A phenylalanine on one of the target's helices was the landmark of this site, with a histidine a turn away and a short loop nearby. The target was a bacterial helix-turn-helix domain protein, and the binder a 121-residue nanobody. All structures and effects on binding described here were predicted by computation, and none was measured in a laboratory.

Target sequence: MTAADDHLNALFKALGDSTRRRIIDELSRRSRQSLFEIHTRVLQEYGVDLTRQAFSRHLSALEAAGVLVVEWQGTTKLHSLNTKPLVELRSGWLSKFGENE

Starting nanobody: DVQLVESGGGLVQPGGSLRLSCAASGFTISTYVMGWFRQAPGKEREFIGAILGRAGSIYYEVSEKGRFTISRDNSKNTLYLQMNSLRPEDTAVYYCAAIWLPRSGKKNDYWGQGTLVTVSS

Predicted complex (target, then binder):
């Protein structure tokens, strides 16, 4: 298994969870969010009512898959969506499906 | 008829402790994002921390780490703020709130009237 296959597999695993897709949706609407802000908005918009530990693990999985950009404002970790791997998936392997419609 | 009523404020010496209460009526606090805020004279309102939904996850503003503890008693529909190691700069009116972070539409936030905490020698 190549490194490129490992990266693609990690991306699909990260996207294969409804909570993580809702986190992606939230970050697509508003960048530079703390854990508190993301968790609160995902609870309010989608009813996802998880412990902080469980929610934080979802963010960590997205970060490990390369789907997040993180930055620090003082001691606060801010999260934004990294669209590059999603764009590459859309324009790469996925582009051959449905493009004649 | 939604109401939030804070209590437990008062005068305390530096290094002291206070426990604030926020009694809610007209709604169930365990289904909301409930937060504590404070406002010192002439300053902007400052977020302290919040407790989220039925899972009860607690978040604190980083600057308040270790001195303040948020808890709630769902059977009494009451939110608490335990404040330890108080300093004169903690002097403020303390508010509880049911918070809605806007995205496109928003529900009304609900706020208490506040309780004054004075930390002075």
């Amino acid at each position: 298994m190549t490194a490129a296959d490992d990266h693609l597999n990690a991306l699909f695993k990260a996207l294969g969870d409804s909570t993580r897709r809702r986190i992606i949706d939230e970050l697509s609407r508003r960048s530079r969010q703390s854990l508190f802000e993301i968790h609160t908005r995902v609870l309010q918009e989608y009813g996802v009512d998880l412990t902080r530990q469980a929610f934080s693990r979802h963010l960590s999985a997205l970060e490990a898959a390369g789907v997040l950009v993180v930055e620090w404002q003082g001691t606060t970790k801010l999260h934004s969506l990294n669209t590059k791997p999603l764009v590459e998936l859309r324009s790469g392997w996925l582009s051959k499906f449905g493009e004649n419609e | 008829d939604v109401q939030l009523v804070e209590s437990g404020g008062g005068l305390v010496q530096p290094g002291g402790s206070l426990r604030l209460s926020c009694a809610a009526s007209g709604f169930t606090i365990s289904t909301y994002v409930m937060g504590w805020f404070r406002q010192a004279p002439g300053k902007e309102r400052e977020f302290i921390g919040a407790i989220l939904g039925r899972a009860g996850s607690i978040y604190y503003e980083v600057s308040e780490k270790g001195r303040f503890t948020i808890s709630r008693d769902n059977s009494k529909n009451t939110l608490y703020l335990q404040m330890n190691s108080l300093r004169p700069e903690d002097t403020a009116v303390y508010y509880c709130a049911a918070i809605w972070l806007p995205r496109s539409g928003k529900k009304n936030d609900y706020w208490g009237q506040g309780t004054l905490v004075t930390v002075s020698s």

Numbering runs sequentially along each chain, without an antibody scheme, and every substitution was in the binder.

In the starting model, the binder's framework Phe47 and CDR2 residues Ala50, Leu52 and Tyr59 gathered around target Phe36. CDR2 also followed the target from Asp49 to Arg52, while CDR3 reached target Arg29, Arg30, Thr40, Arg41 and Gln44. This design was the first incumbent, the best so far, on which each mutant was built.

## Mutant 1: p.Trp100Arg

The thing to know about p.Trp100Arg was that it greatly weakened the predicted interaction. The CDR3 tryptophan had rested against target Gln44, and with arginine the nanobody could not be placed reliably. Losing a broad ring may have mattered in this particular loop sequence, but there were no trustworthy new contacts to check.

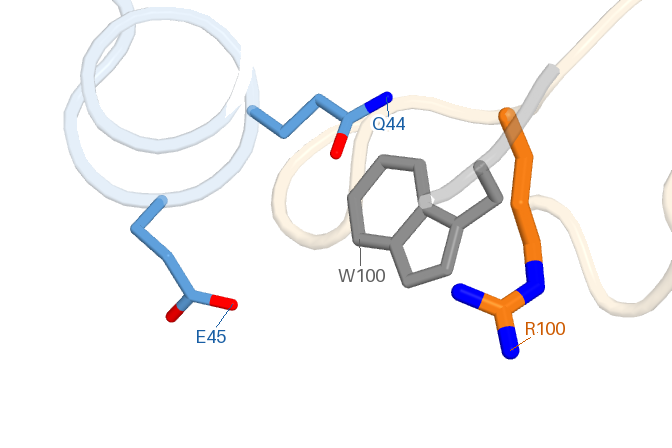
The p.Trp100Arg mutant laid onto the incumbent's pose, with the old side chain gray, the new one orange, and target Gln44 and Glu45 blue. These views use one predicted model apiece and draw its polar contacts as dashes; the discussion ignores those that don't recur across predictions.

## Mutant 2: p.Tyr59Arg

In CDR2, p.Tyr59Arg was expected to weaken binding severely. The tyrosine had lain against target Leu35, Phe36, His39 and Arg52 and hydrogen-bonded to His39, whereas the mutant gave no convincing complex. Arginine probably filled this partly hydrophobic recess poorly, and would have brought positive charge close to target Arg52.

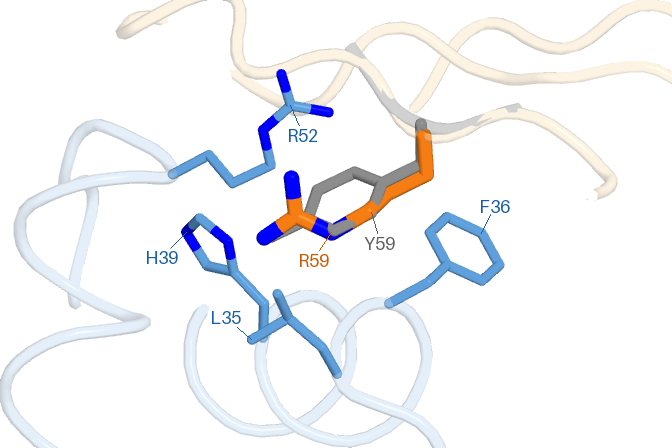
The p.Tyr59Arg mutant overlaid on the incumbent's pose, beside target Leu35, Phe36, His39 and Arg52.

## Mutant 3: p.Trp100Arg, p.Pro102Leu and p.Arg103Pro

Once CDR3 acquired p.Trp100Arg, p.Pro102Leu and p.Arg103Pro, the complex was predicted to be more stable, and this mutant became the incumbent. Arg100 only grazed target Gln44, as Leu102 did target Arg30 and Arg41. The backbone hydrogen bond to target Arg30 passed from the old Pro102 to the new Pro103, and binder Leu52 lost its contact with target Thr40.

Arg103 had sat against target Arg29, so replacing it plausibly relieved charge repulsion, although no single substitution could be credited. Arg100, damaging alone, was carried forward here, suggesting that its effect depended on the surrounding loop.

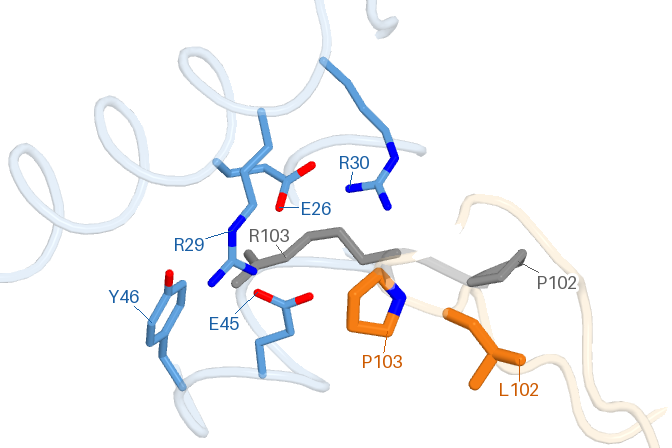
The p.Pro102Leu and p.Arg103Pro substitutions with target Glu26, Arg29, Arg30, Glu45 and Tyr46.

## Mutant 4: p.Leu102Asn and p.Asp109Tyr

Versus the incumbent, the mutant with p.Leu102Asn and p.Asp109Tyr bound better in the model, and both were kept. Asn102 merely brushed target Arg41, and position 109 made no consistent target contact before or after. The gains appeared elsewhere in CDR3, where Pro103 settled against target Glu45 and Lys107 formed a salt bridge with target Glu37. The effect therefore looked indirect, perhaps a shift in the loop, and could not be assigned to either substitution.

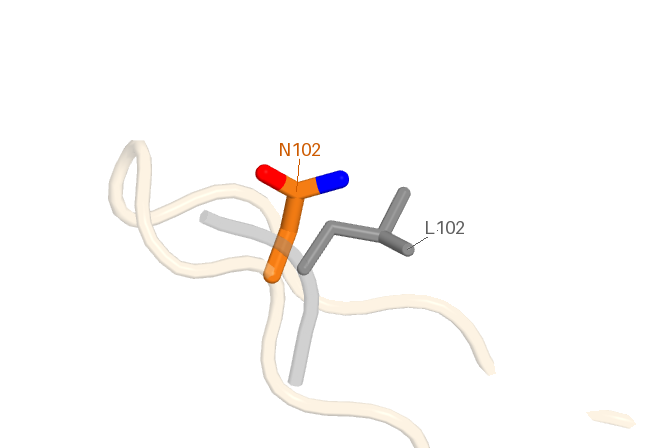
The p.Leu102Asn substitution, with no target residue near enough to draw.

## Mutant 5: p.Leu101Ile

The main point about p.Leu101Ile was that it strengthened the predicted interaction, giving a new incumbent. Isoleucine preserved this CDR3 position's packing against target Glu37, Thr40 and Arg41 and its backbone hydrogen bond to Gln44, and added one to Arg41. Binder Pro103 traded target Glu45 for Arg41, while binder Val33 lost contact with target Gln44. Branching at the beta carbon restricts the backbone, which may have held the loop in a better shape for the helix.

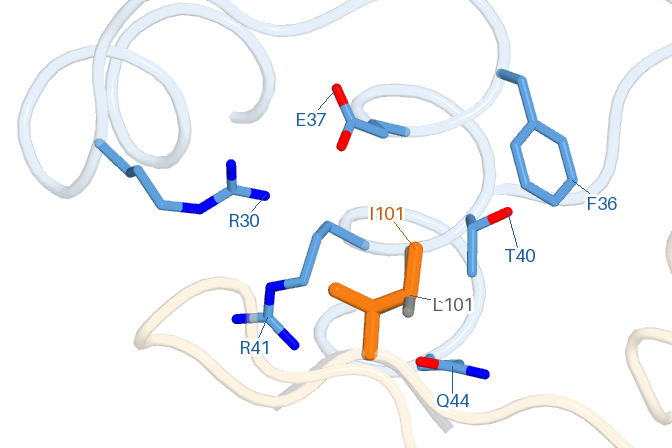
The p.Leu101Ile substitution among target Arg30, Phe36, Glu37, Thr40, Arg41 and Gln44.

## Mutant 6: p.Asn102Pro

Restoring the original proline with p.Asn102Pro was expected to weaken binding sharply. Both residues only skimmed target Arg41, so the contacts did not explain the result. With Pro103 now next door, consecutive prolines may have constrained CDR3 unfavorably.

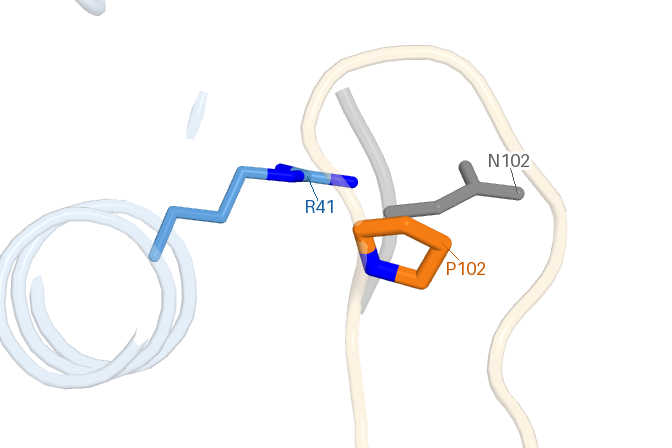
The p.Asn102Pro substitution beside target Arg41.

## Mutant 7: p.Gly53Phe and p.Gly105Tyr

With p.Gly53Phe and p.Gly105Tyr in the binder, the computed complex was far less stable. Gly53 in CDR2 had lightly touched target Leu43 and Asp49, and Gly105 in CDR3 had just reached target Arg30. No dependable arrangement emerged for the mutant. Either ring might have lacked room, or either loop might have needed glycine's backbone freedom.

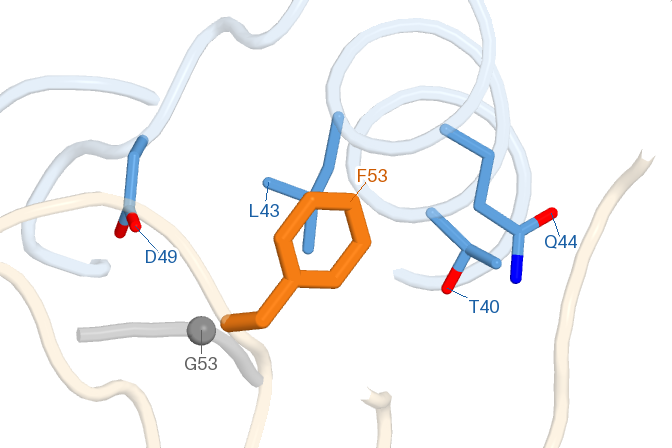
The p.Gly53Phe substitution laid onto the incumbent's pose, near target Thr40, Leu43, Gln44 and Asp49.

## Mutant 8: p.Val33Tyr

Compared with the incumbent, p.Val33Tyr was predicted to bind far worse. The compact CDR1 valine had fitted against target Phe36 and Thr40, and with tyrosine the binding mode became uncertain. The likeliest reading was that the space against this helix was too tight for a ring.

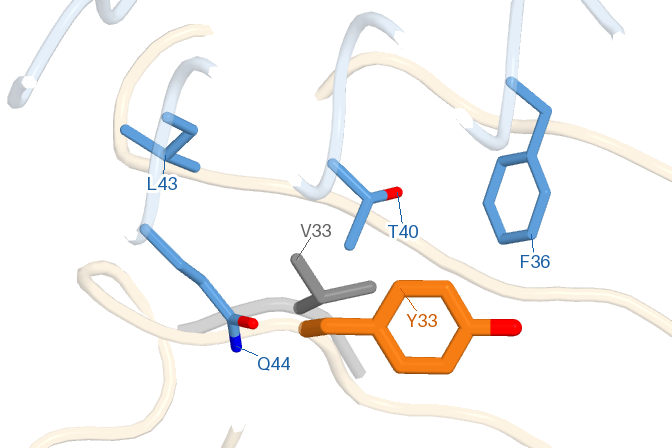
The p.Val33Tyr substitution with target Phe36, Thr40, Leu43 and Gln44.

## Mutant 9: p.Ile58Leu

The thing to note about p.Ile58Leu was that it left the predicted interaction much as it was, so the incumbent stayed. Either isomer made only glancing contact with target Arg52, consistent with a peripheral CDR2 side chain. Binder Ile99 lost its backbone hydrogen bond to target Gln44 at no evident cost.

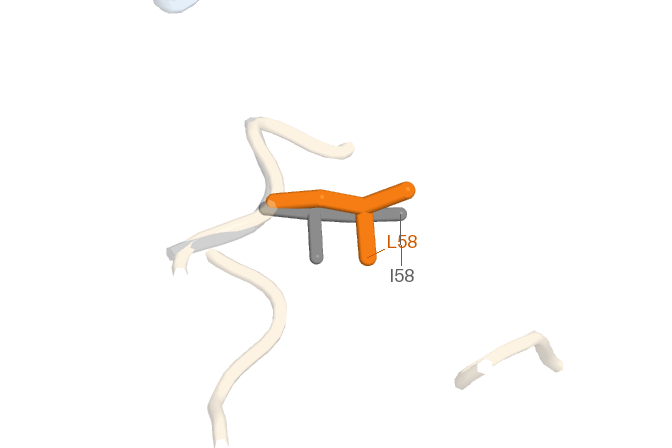
The p.Ile58Leu substitution, with no target residue close enough to appear.

## Mutant 10: p.Leu52Ile

The CDR2 substitution p.Leu52Ile was expected to leave binding about the same, and was not kept. Isoleucine held the leucine's contacts with target Phe36 and His39 and also reached Leu43, while binder Ile99 again lost its bond to target Gln44. The gain and loss may have offset each other, or both may have been minor.

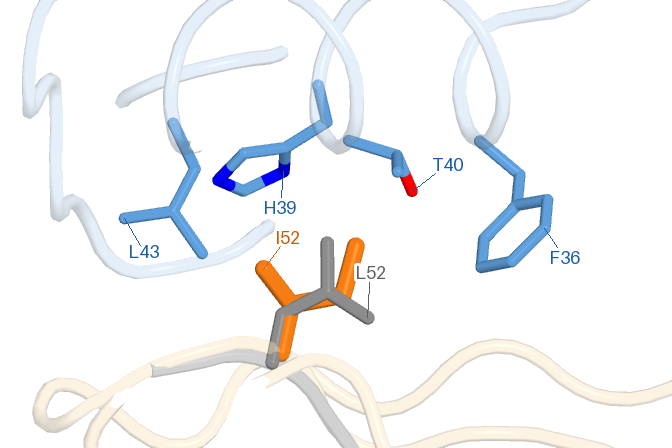
The p.Leu52Ile substitution against target Phe36, His39, Thr40 and Leu43.

## Mutant 11: p.Ile58Trp, p.Ser104Glu and p.Gly105Asp

When the binder took on p.Ile58Trp, p.Ser104Glu and p.Gly105Asp, the modelled complex became much less stable. Ile58 had only grazed target Arg52, and the two CDR3 residues target Arg30. Acids near an arginine might seem attractive, but the mutant had no credible placement. As in mutant 7, Gly105 was lost, though neither mutant isolated that change.

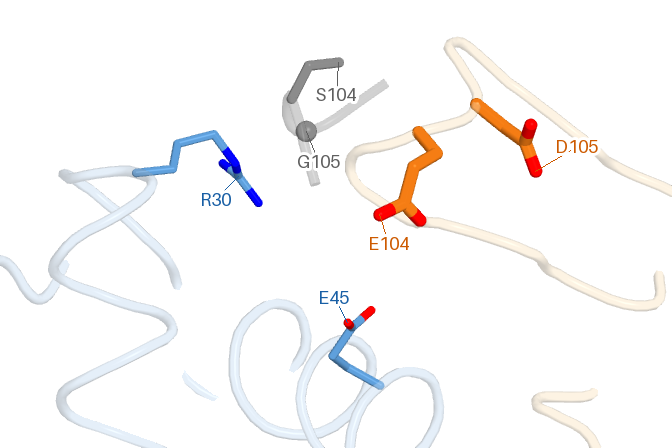
The p.Gly105Asp and p.Ser104Glu substitutions overlaid on the incumbent's pose, with target Arg30 and Glu45.

## Mutant 12: p.Arg54Gln, p.Ile58Glu and p.Tyr59Trp

Against the incumbent, the combination of p.Arg54Gln, p.Ile58Glu and p.Tyr59Trp was computed to bind far worse. In CDR2, Arg54 had made a backbone hydrogen bond to target Asp49, Ile58 had skirted target Arg52, and Tyr59 had filled the recess by target His39. The new complex was too uncertain to read. Replacing the well-connected tyrosine was the obvious suspect, but the others could have contributed.

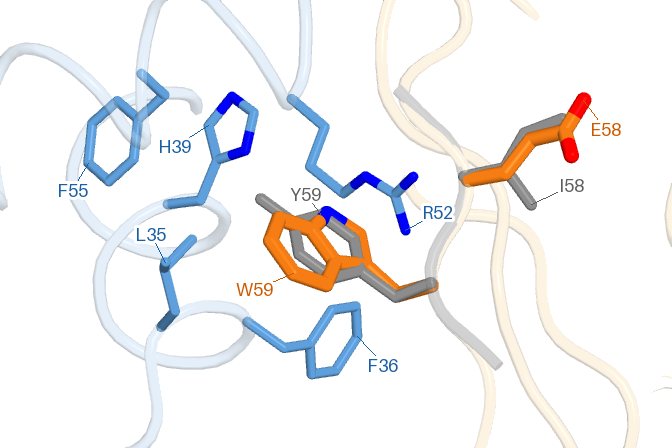
The p.Tyr59Trp and p.Ile58Glu substitutions with target Leu35, Phe36, His39, Arg52 and Phe55.

## Mutant 13: p.Tyr59Arg and p.Arg100Leu

What mattered about p.Tyr59Arg with p.Arg100Leu was that the pair greatly weakened the predicted interaction. Arg100 had scarcely met target Gln44, whereas Tyr59 had supplied ring packing and the hydrogen bond to target His39. No reliable complex emerged, echoing mutant 2 and suggesting that arginine at 59 was again poorly tolerated.

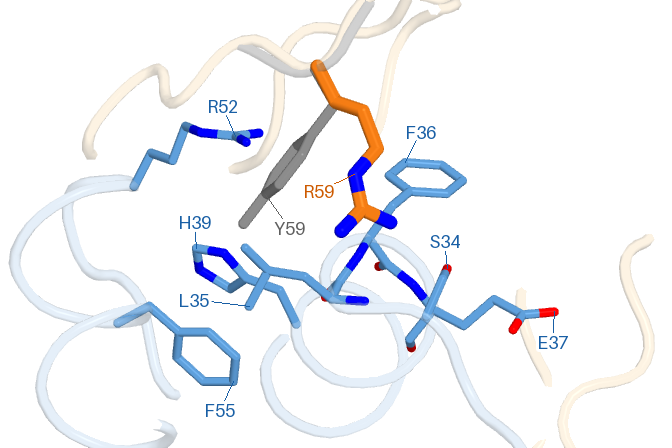
The p.Tyr59Arg substitution laid onto the incumbent's pose, among target residues including Leu35, Phe36, His39 and Arg52.

## Mutant 14: p.Ala50Phe and p.Pro103Trp

Together, p.Ala50Phe and p.Pro103Trp were expected to weaken binding severely. Ala50 in CDR2 had nestled against target Phe36, and Pro103 in CDR3 against target Arg41, but the mutant could not be positioned with confidence. Both substitutions put large rings where small residues already met the target, so crowding at either was plausible.

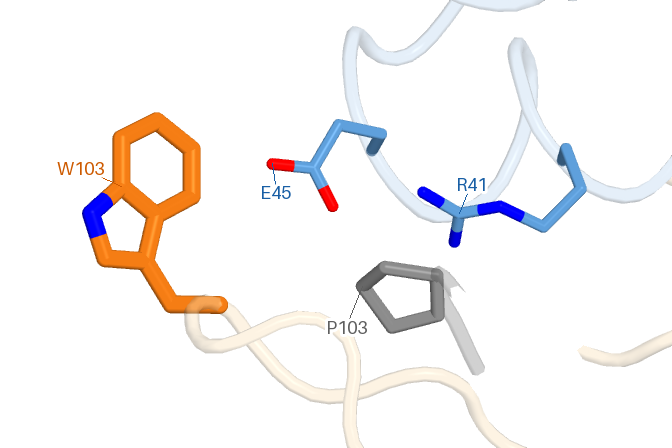
The p.Pro103Trp substitution overlaid on the incumbent's pose, beside target Arg41 and Glu45.

## Mutant 15: p.Ala55Tyr and p.Asn102Trp

Given p.Ala55Tyr and p.Asn102Trp, the binder formed a far less stable predicted complex. In CDR2, Tyr55 still touched target Asp49 and Leu50 but lost the alanine's contact with Thr51 and its backbone hydrogen bond to Asp49. Trp102, like asparagine, hardly reached target Arg41, and binder Leu52 regained target Thr40. The tyrosine may have pried CDR2 from the target loop, though a cost from tryptophan could not be excluded.

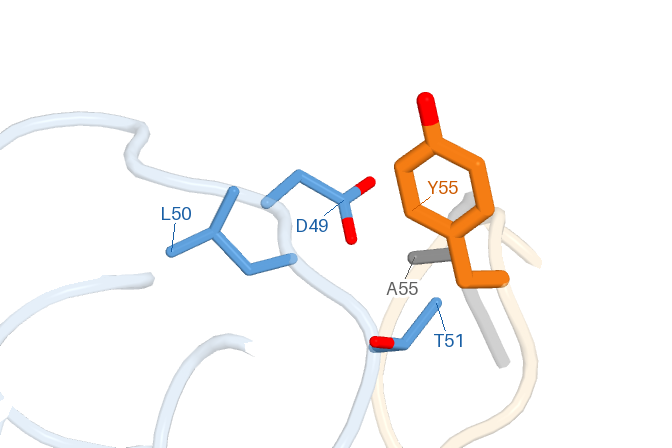
The p.Ala55Tyr substitution beside target Asp49, Leu50 and Thr51.

## Mutant 16: p.Tyr59Trp and p.Arg100Leu

Relative to the incumbent, p.Tyr59Trp with p.Arg100Leu was predicted to bind far worse. Tryptophan still lay against target Leu35, Phe36 and Arg52 but lost both packing and hydrogen bonding with His39. Leu100, like arginine, only brushed target Gln44.

Contacts shifted elsewhere too. Binder Val33 exchanged target Phe36 for Gln44, Ser57 lost its bond to the backbone of target Leu50, and Ile101 left target Glu37. Binder Leu52 gained target Leu43, and Pro103 a backbone hydrogen bond to target Arg29. The larger ring may have displaced the nanobody, although it was never tested alone.

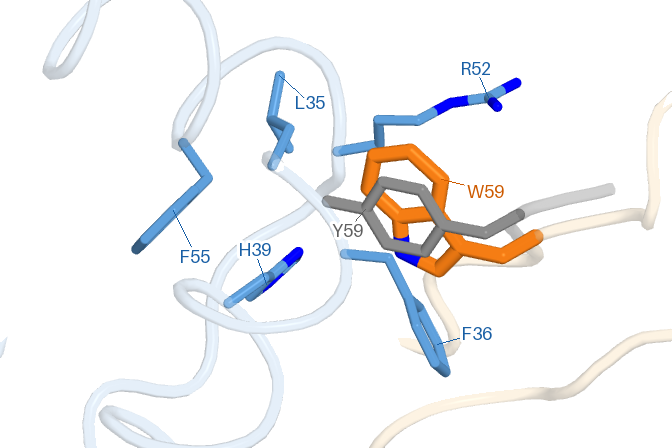
The p.Tyr59Trp substitution with target Leu35, Phe36, His39, Arg52 and Phe55.

## The final design and what the target favored

The best design was mutant 5, predicted to bind far better than the start, with a confidently modelled interface. It carried p.Trp100Arg, p.Leu101Ile, p.Pro102Asn, p.Arg103Pro and p.Asp109Tyr, all in CDR3.

Final nanobody: DVQLVESGGGLVQPGGSLRLSCAASGFTISTYVMGWFRQAPGKEREFIGAILGRAGSIYYEVSEKGRFTISRDNSKNTLYLQMNSLRPEDTAVYYCAAIRINPSGKKNYYWGQGTLVTVSS

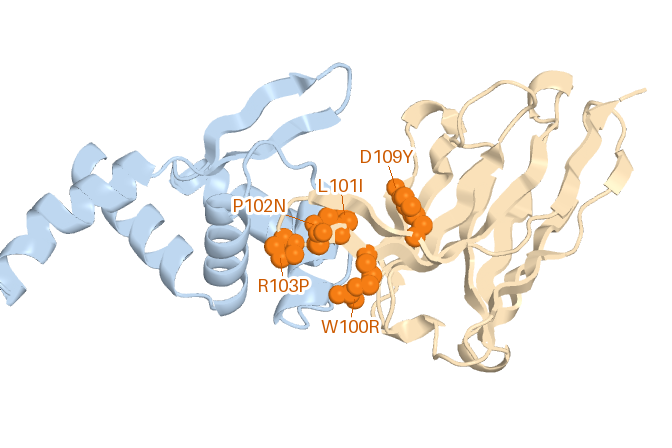
The whole final complex, with the target pale blue, the binder pale orange, and side chains that differ from the start as orange spheres.

The predictions favored a close hydrophobic fit around target Phe36, made by binder Phe47, compact Val33 and Ala50, leucine or isoleucine at 52, and Tyr59, which also hydrogen-bonded to target His39. Along target Asp49 to Arg52, they favored a small Ala55 and hydrogen bonds from binder Arg54, Ala55 and Ser57.

In CDR3, they favored beta-branched Ile101 against the helix, with backbone bonds to target Arg41 and Gln44. The preferred loop also had asparagine at 102, proline in place of a positive charge at 103, and Lys107 paired with target Glu37.

They disfavored arginine at binder position 59, tyrosine at 33, and proline at 102 beside Pro103. Mutants with Trp59, or with large rings at 50, 53, 55, 58, 102, 103 or 105, also fared badly in the models, though those substitutions were only seen in combinations.